Researcher: A methionine lies amid the helical face that this nanobody covers on its target, bacterial integration host factor subunit alpha.

The target sequence is MSKLRDTLTKAEIAHGIHRKVGISRTGSQEMVEAILAAMGSAMERGENVKITGFGTFQLRDKGARVGRNPKTGEEKPISPRRVLTFKACNRLKEQVAGAPGPKTFAEGADRRSRGRPGI

The starting nanobody is QVKLEESGGGSVQAGGSLRLSCAASGHIFLPLLWGWFRQVPGKEREGVARILASSGITWYADSVRDRFTISQDNAKNTVYLQMNSLKLEDTAIYYCTLILLRRGGDITLIEVWGQGTQVTVSS

Backbone model:
Amino acid sequence: MSKLRDTLTKAEIAHGIHRKVGISRTGSQEMVEAILAAMGSAMERGENVKITGFGTFQLRDKGARVGRNPKTGEEKPISPRRVLTFKACNRLKEQVAGAPGPKTFAEGADRRSRGRPGI
Amino acid sequence: QVKLEESGGGSVQAGGSLRLSCAASGHIFLPLLWGWFRQVPGKEREGVARILASSGITWYADSVRDRFTISQDNAKNTVYLQMNSLKLEDTAIYYCTLILLRRGGDITLIEVWGQGTQVTVSS
């Protein structure tokens, strides 16, 4: 368990393309950038971006509404805005979670009261 | 659908030149990477040349470097392979490929291959 907080960067994705596909490092970086720019342009036009086997970047238009200050309770209007969300497909969610479903209740409460994260 | 069609193949004597063309048709949103591959029957397919559609950066196999030139015309969705100083060992079926984003409701990354065009170099 030597690394739990590594972050995969755009540069590291491009390096993977360079090694696996065999195009230059610069070319791999430009390919990644071209794909992301095309996705960004589509979303700027109000279009969703769905990547099969991975997930969907969804745009949702939120209308005007009333928000409440959580410290004071004061209500204020909130302007309409466009919100971008990402919804992973089920296959990706299961790969990330590492478990197929809930466990049976065969074990005692001691595990719940002292249970380790990630199980 | 996206289709690739190669043309310009044929027979030429060693030391001669040929120019291959490959035109893409169909619903292309963004071309990403053009390639030329070749295959001698009974052998594995090998990469010959590639060009990034956005920047024009190229790659060549060592066996063809300085003899072959890949180029593109983005307005025509077409890639070219200029083959100079041809050798007997350049005899093969040449295939065009394209990795692209296709638009059809969803943006989908696909790889498309042509049917191939024969190049025969003779002494």

Modeller: All structures and binding effects here are predictions, not measurements. Numbering runs sequentially along each chain, without an antibody scheme, and every mutation is in the nanobody.

Researcher: Should I expect Arg103→Ser, in CDR3, to leave binding intact or change it?

Modeller: Leave it about intact, as predicted, so Arg103 stays. It forms a salt bridge with target Glu47 but also sits near the like charge of Arg45. Serine loses both, and the effects may cancel.

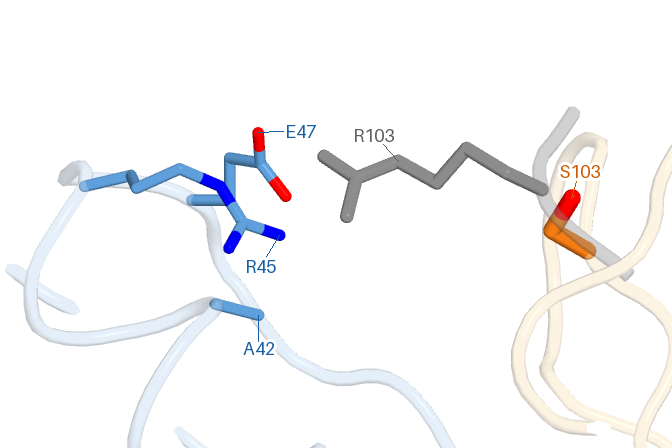
Arg103→Ser near target Arg45 and Glu47, with the old side chain gray, the new one orange and target residues blue. Each close-up shows one of several predicted models, with close polar atoms joined by dashes; some don't hold up in repeat predictions, and the text doesn't count them.

Researcher: Does binding get worse or better with Asp106→Ile, also in CDR3?

Modeller: Worse, most likely. Aspartate packs against target Lys50 and pairs with its charge. Isoleucine cannot form that salt bridge, and the variant's placement becomes uncertain.

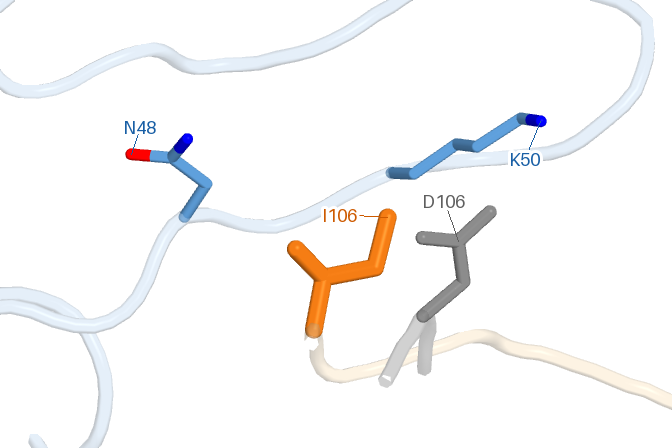
Asp106→Ile beside target Asn48 and Lys50.

Researcher: Does Ile107→Pro, next door, improve recognition?

Modeller: No, predicted recognition worsens. Isoleucine only grazes target Ala42, Val49 and Lys50, yet proline leaves no reliable pose. Its rigid ring and missing backbone NH may suit a neighboring strand poorly.

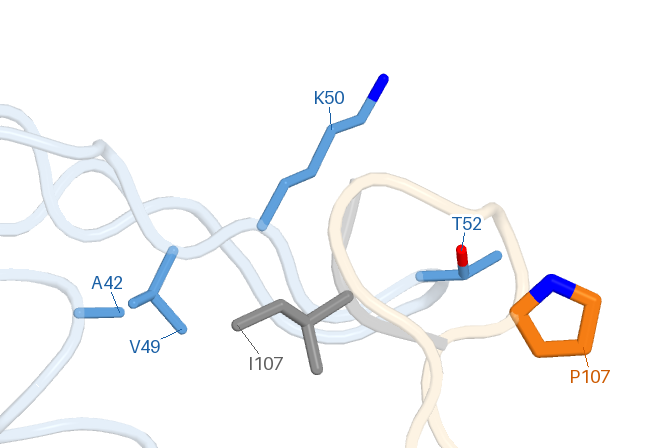
Ile107→Pro, laid onto the earlier design's pose, near target Val49, Lys50 and Thr52.

Researcher: True or false: Phe29→Trp, in CDR1, changes binding very little.

Modeller: False; predicted binding improves. Phenylalanine rests on target Ala38, while tryptophan also reaches Met39, plausibly burying more of the helix's nonpolar surface. Trp29 enters the working design.

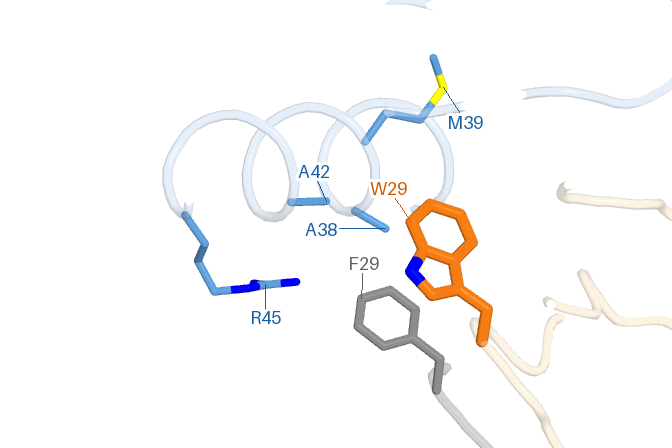
Phe29→Trp by target Ala38 and Met39.

Researcher: Against that working design, does Leu30→Phe with Ile57→Phe improve binding?

Modeller: No, modelled binding declines sharply. Leu30 in CDR1 packs against target Ile35, and Ile57 in CDR2 brushes Thr26, Gly27 and Glu30. The double mutant has no dependable pose, and neither ring can be blamed separately.

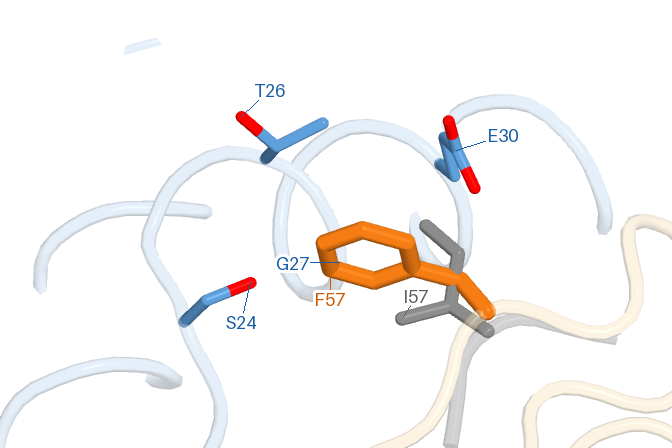
Ile57→Phe, one of the two mutations, near target Thr26, Gly27 and Glu30.

Researcher: Is the Ile107→Tyr variant a weaker or stronger partner?

Modeller: Weaker, the prediction suggests. In the working design, Ile107 now makes backbone hydrogen bonds with target Lys50 and Thr52. With tyrosine the pose is uncertain; perhaps its ring disturbs that close approach.

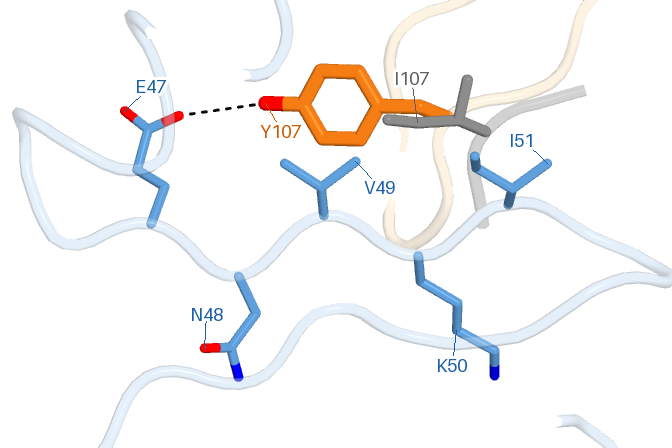
Ile107→Tyr alongside target Val49, Lys50 and Ile51.

Researcher: Should I expect Ile57→Arg to preserve binding or change it?

Modeller: Change it, much for the better, by prediction. Where isoleucine hardly makes contact, arginine lies against target Thr26 and forms a salt bridge with Glu30, so length and positive charge seem to suit this spot. Binder Leu52 also gains packing on Glu30, and binder Trp59 on Gly27. Arg57 is carried forward.

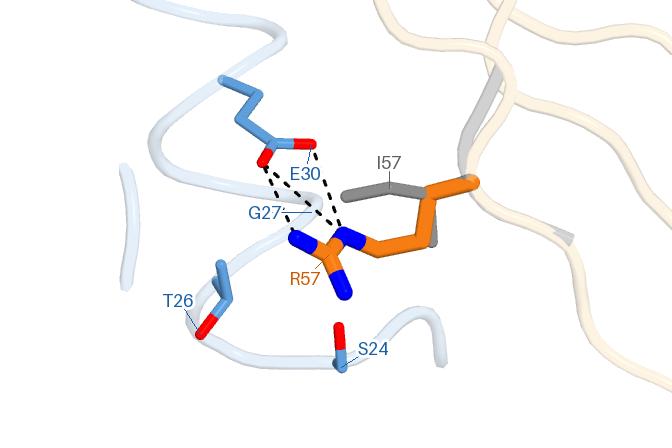
Ile57→Arg with target Thr26, Gly27 and Glu30.

Researcher: Does binding get better or worse with Asp106→Leu?

Modeller: Much worse, going by the prediction. Aspartate here packs on target Lys50 and Thr52, with a salt bridge to the first and a hydrogen bond to the second. Leucine keeps only the Lys50 packing. As with isoleucine, nonpolar contact seems a poor substitute for charge.

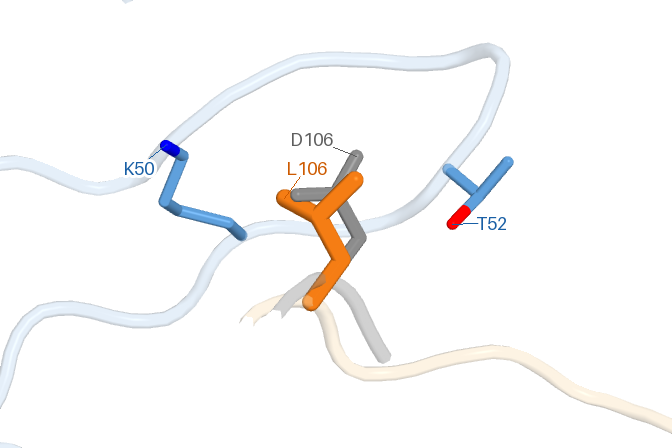
Asp106→Leu next to target Lys50 and Thr52.

Researcher: Does Ile107→His improve recognition?

Modeller: No, computed recognition worsens. The backbone pairing with target Lys50 and Thr52 survives, but a further hydrogen bond to Thr52 goes, while binder Arg57 gains packing on Glu30. Backbone pairing alone apparently does not replace isoleucine's fit.

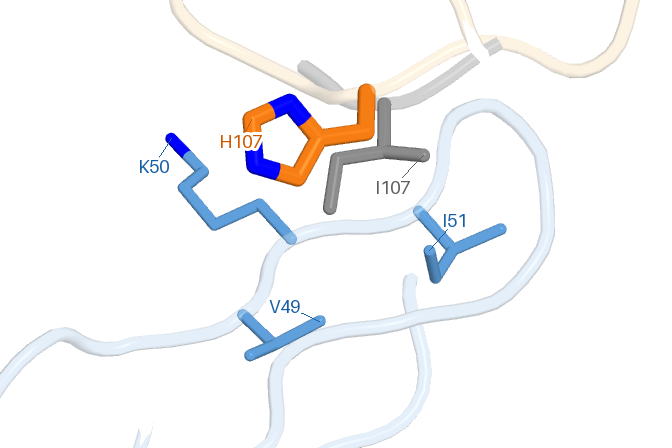
Ile107→His near target Val49, Lys50 and Ile51.

Researcher: True or false: Leu52→Trp with Ser54→Tyr, both in CDR2, changes binding very little.

Modeller: False; predicted binding deteriorates greatly. Leu52 lies against target Gly27, Glu30 and Met31, while Ser54 skims Glu30 and Ala34. The variant finds no convincing placement. Crowding against the helix is plausible, from either ring or both.

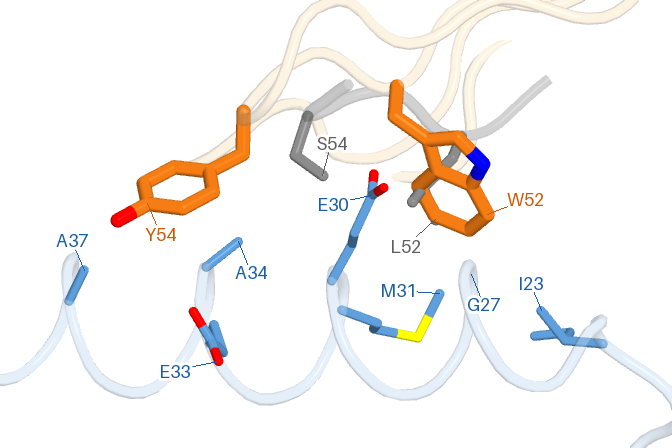
Leu52→Trp and Ser54→Tyr facing target Gly27, Glu30, Met31 and Ala34.

Researcher: Compared with the working design, does Thr108→Tyr in CDR3 improve binding?

Modeller: No, modelled binding is on a par, and Thr108 stays. Its hydrogen bond to target Thr52 gives way to a glancing contact, while binder Trp59 gains a hydrogen bond to target Ser24, possibly compensating.

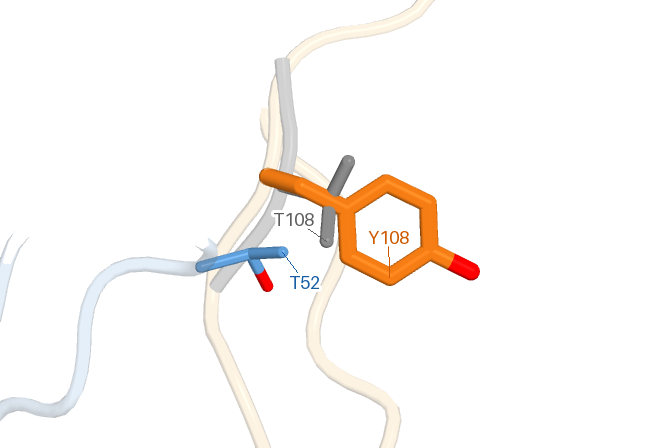
Thr108→Tyr beside target Thr52.

Researcher: Is Ile107→Asp a weaker or stronger partner?

Modeller: Far weaker, as computed. The hydrogen bonds to target Lys50 and Thr52 vanish, and aspartate holds no lasting contact. Binder Asp106 loses its salt bridge and packing too. All four replacements fare worse, suggesting that isoleucine's nonpolar, branched shape helps seat this stretch.

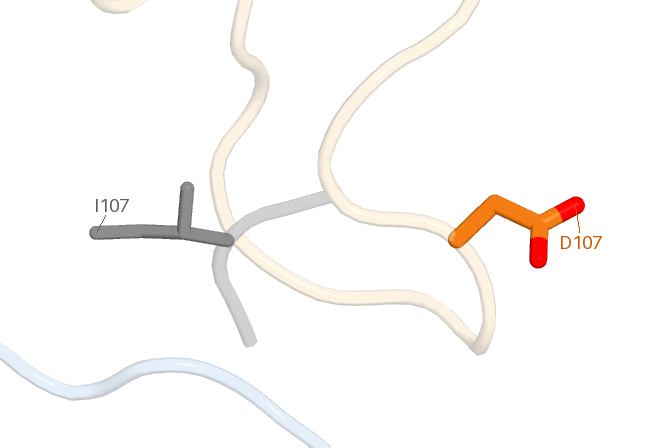
Ile107→Asp, with the old binder laid onto the new pose and no target residue close enough to draw.

Researcher: Should I expect Ser55→Thr in CDR2, together with Arg103→Gly, to leave binding intact or change it?

Modeller: Change it, for the better, the prediction says. Threonine keeps serine's hydrogen bond to target Glu30 and adds packing there, while glycine gives up the Glu47 salt bridge. Binder Arg57 gains packing on target Glu30, as does binder Thr108 on Thr52, and binder Trp59 hydrogen-bonds to Ser24. Neither mutation is isolated, so the credit is joint, and both join the working design.

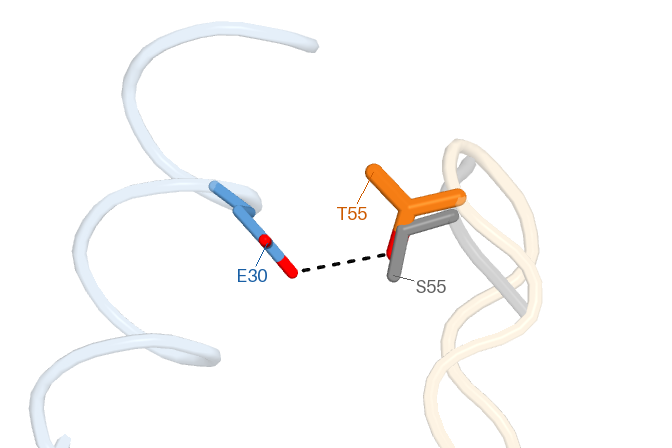
Ser55→Thr, one of the two mutations, against target Glu30.

Researcher: Does binding get worse or better with Asp106→Glu?

Modeller: Most likely neither, so Asp106 stays. Glutamate retains the salt bridge to target Lys50 and the packing on Lys50 and Thr52. It adds a hydrogen bond to Thr52, while binder Leu52 loses its Gly27 packing. Charge seems to matter more here than length.

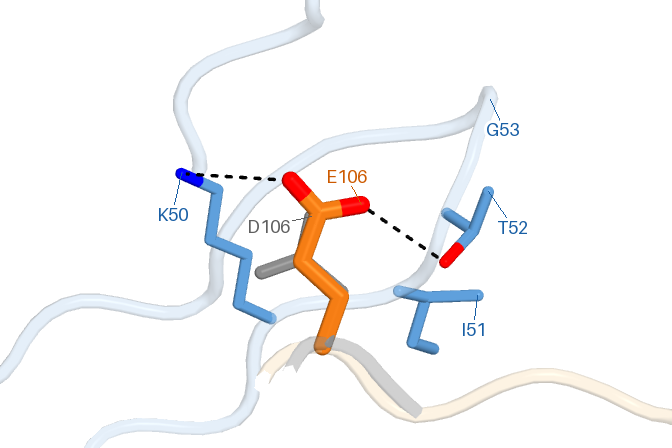
Asp106→Glu with target Lys50 and Thr52.

Researcher: Does Leu33→Ala, in CDR1, improve recognition?

Modeller: No, predicted recognition worsens markedly. Leucine covers target Ile23 and Met31, that central methionine, which alanine scarcely reaches. Binder Arg50 also loses its hydrogen bond to the target's Val21 backbone, binder Leu52 its packing on Met31, and binder Trp59 its packing on Ile23. Leu33 probably supports this whole cluster.

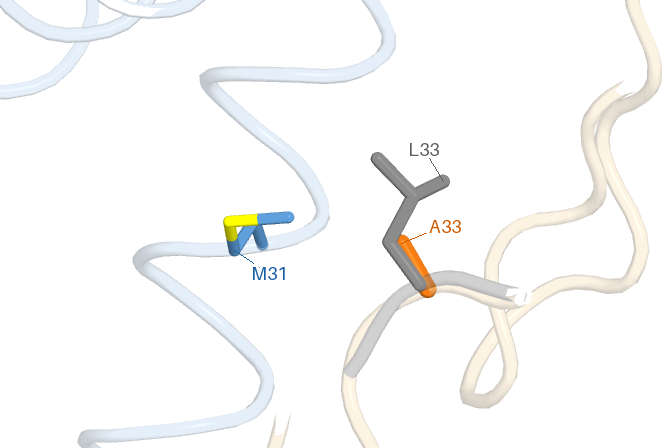
Leu33→Ala near target Met31, with the old binder laid onto the new pose.

Researcher: True or false: Ser54→Leu changes binding very little.

Modeller: False; computed binding deteriorates steeply. Serine just brushes target Glu30 and Ala34, whereas leucine packs on Ala34. That added contact does not explain the loss. Limited room is one possibility, consistent with the earlier pair containing Tyr54.

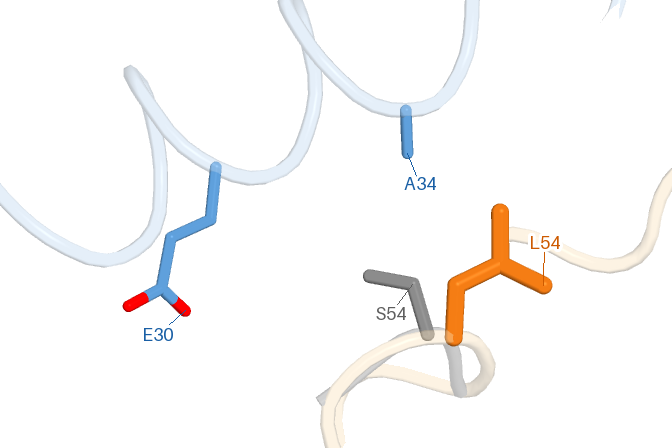
Ser54→Leu near target Glu30 and Ala34.

Researcher: Against the working design, does Trp29→Leu with Leu32→Phe, both in CDR1, improve binding?

Modeller: No, predicted binding declines heavily. Trp29 covers target Ala38 and Met39, and Leu32 covers Met31 and Ile35. Shrinking one while enlarging the other leaves no trustworthy pose, and their effects cannot be separated.

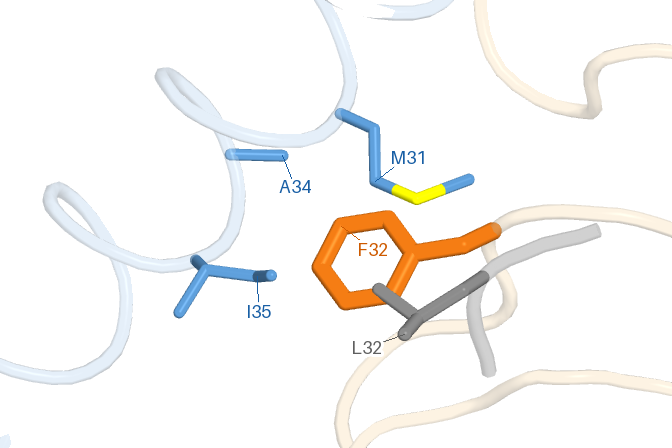
Leu32→Phe, one of the two mutations, by target Met31, Ala34 and Ile35.

Researcher: Which design is best overall?

Modeller: The one carrying Phe29→Trp, Ser55→Thr, Ile57→Arg and Arg103→Gly. It is predicted to bind far better than the start, with a confidently modelled interface.

Its sequence is QVKLEESGGGSVQAGGSLRLSCAASGHIWLPLLWGWFRQVPGKEREGVARILASTGRTWYADSVRDRFTISQDNAKNTVYLQMNSLKLEDTAIYYCTLILLRGGGDITLIEVWGQGTQVTVSS

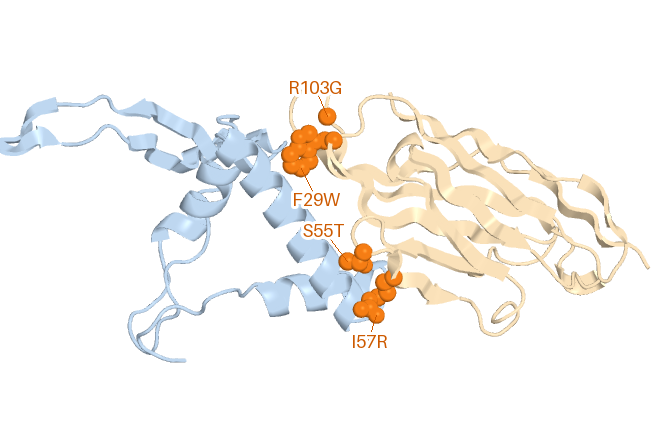
The whole final complex, target pale blue and binder pale orange, with side chains that differ from the start as orange spheres.

Researcher: What does this target want from a binder?

Modeller: The predictions favor nonpolar cover for the target's Met31, Ile35, Ala38 and Met39, supplied by binder Trp29 and leucines 30, 32, 33, 52 and 101. Target Glu30 suits a long positive side chain at binder position 57 and a small hydrogen-bonding one at 55. Nearby, binder Arg50 and Trp59 hold the target's Val21 backbone and Ser24.

Along the target's Lys50 to Thr52 stretch, they favor an acid at binder position 106, and isoleucine at 107, which pairs backbones and packs on Ile51. Binder positions 103 and 108 look more tolerant.

They disfavor shrinking Leu33, enlarging Ser54, making position 106 nonpolar or replacing Ile107. Every paired mutation that turns an interface leucine aromatic also fares badly, though those substitutions are never tested alone.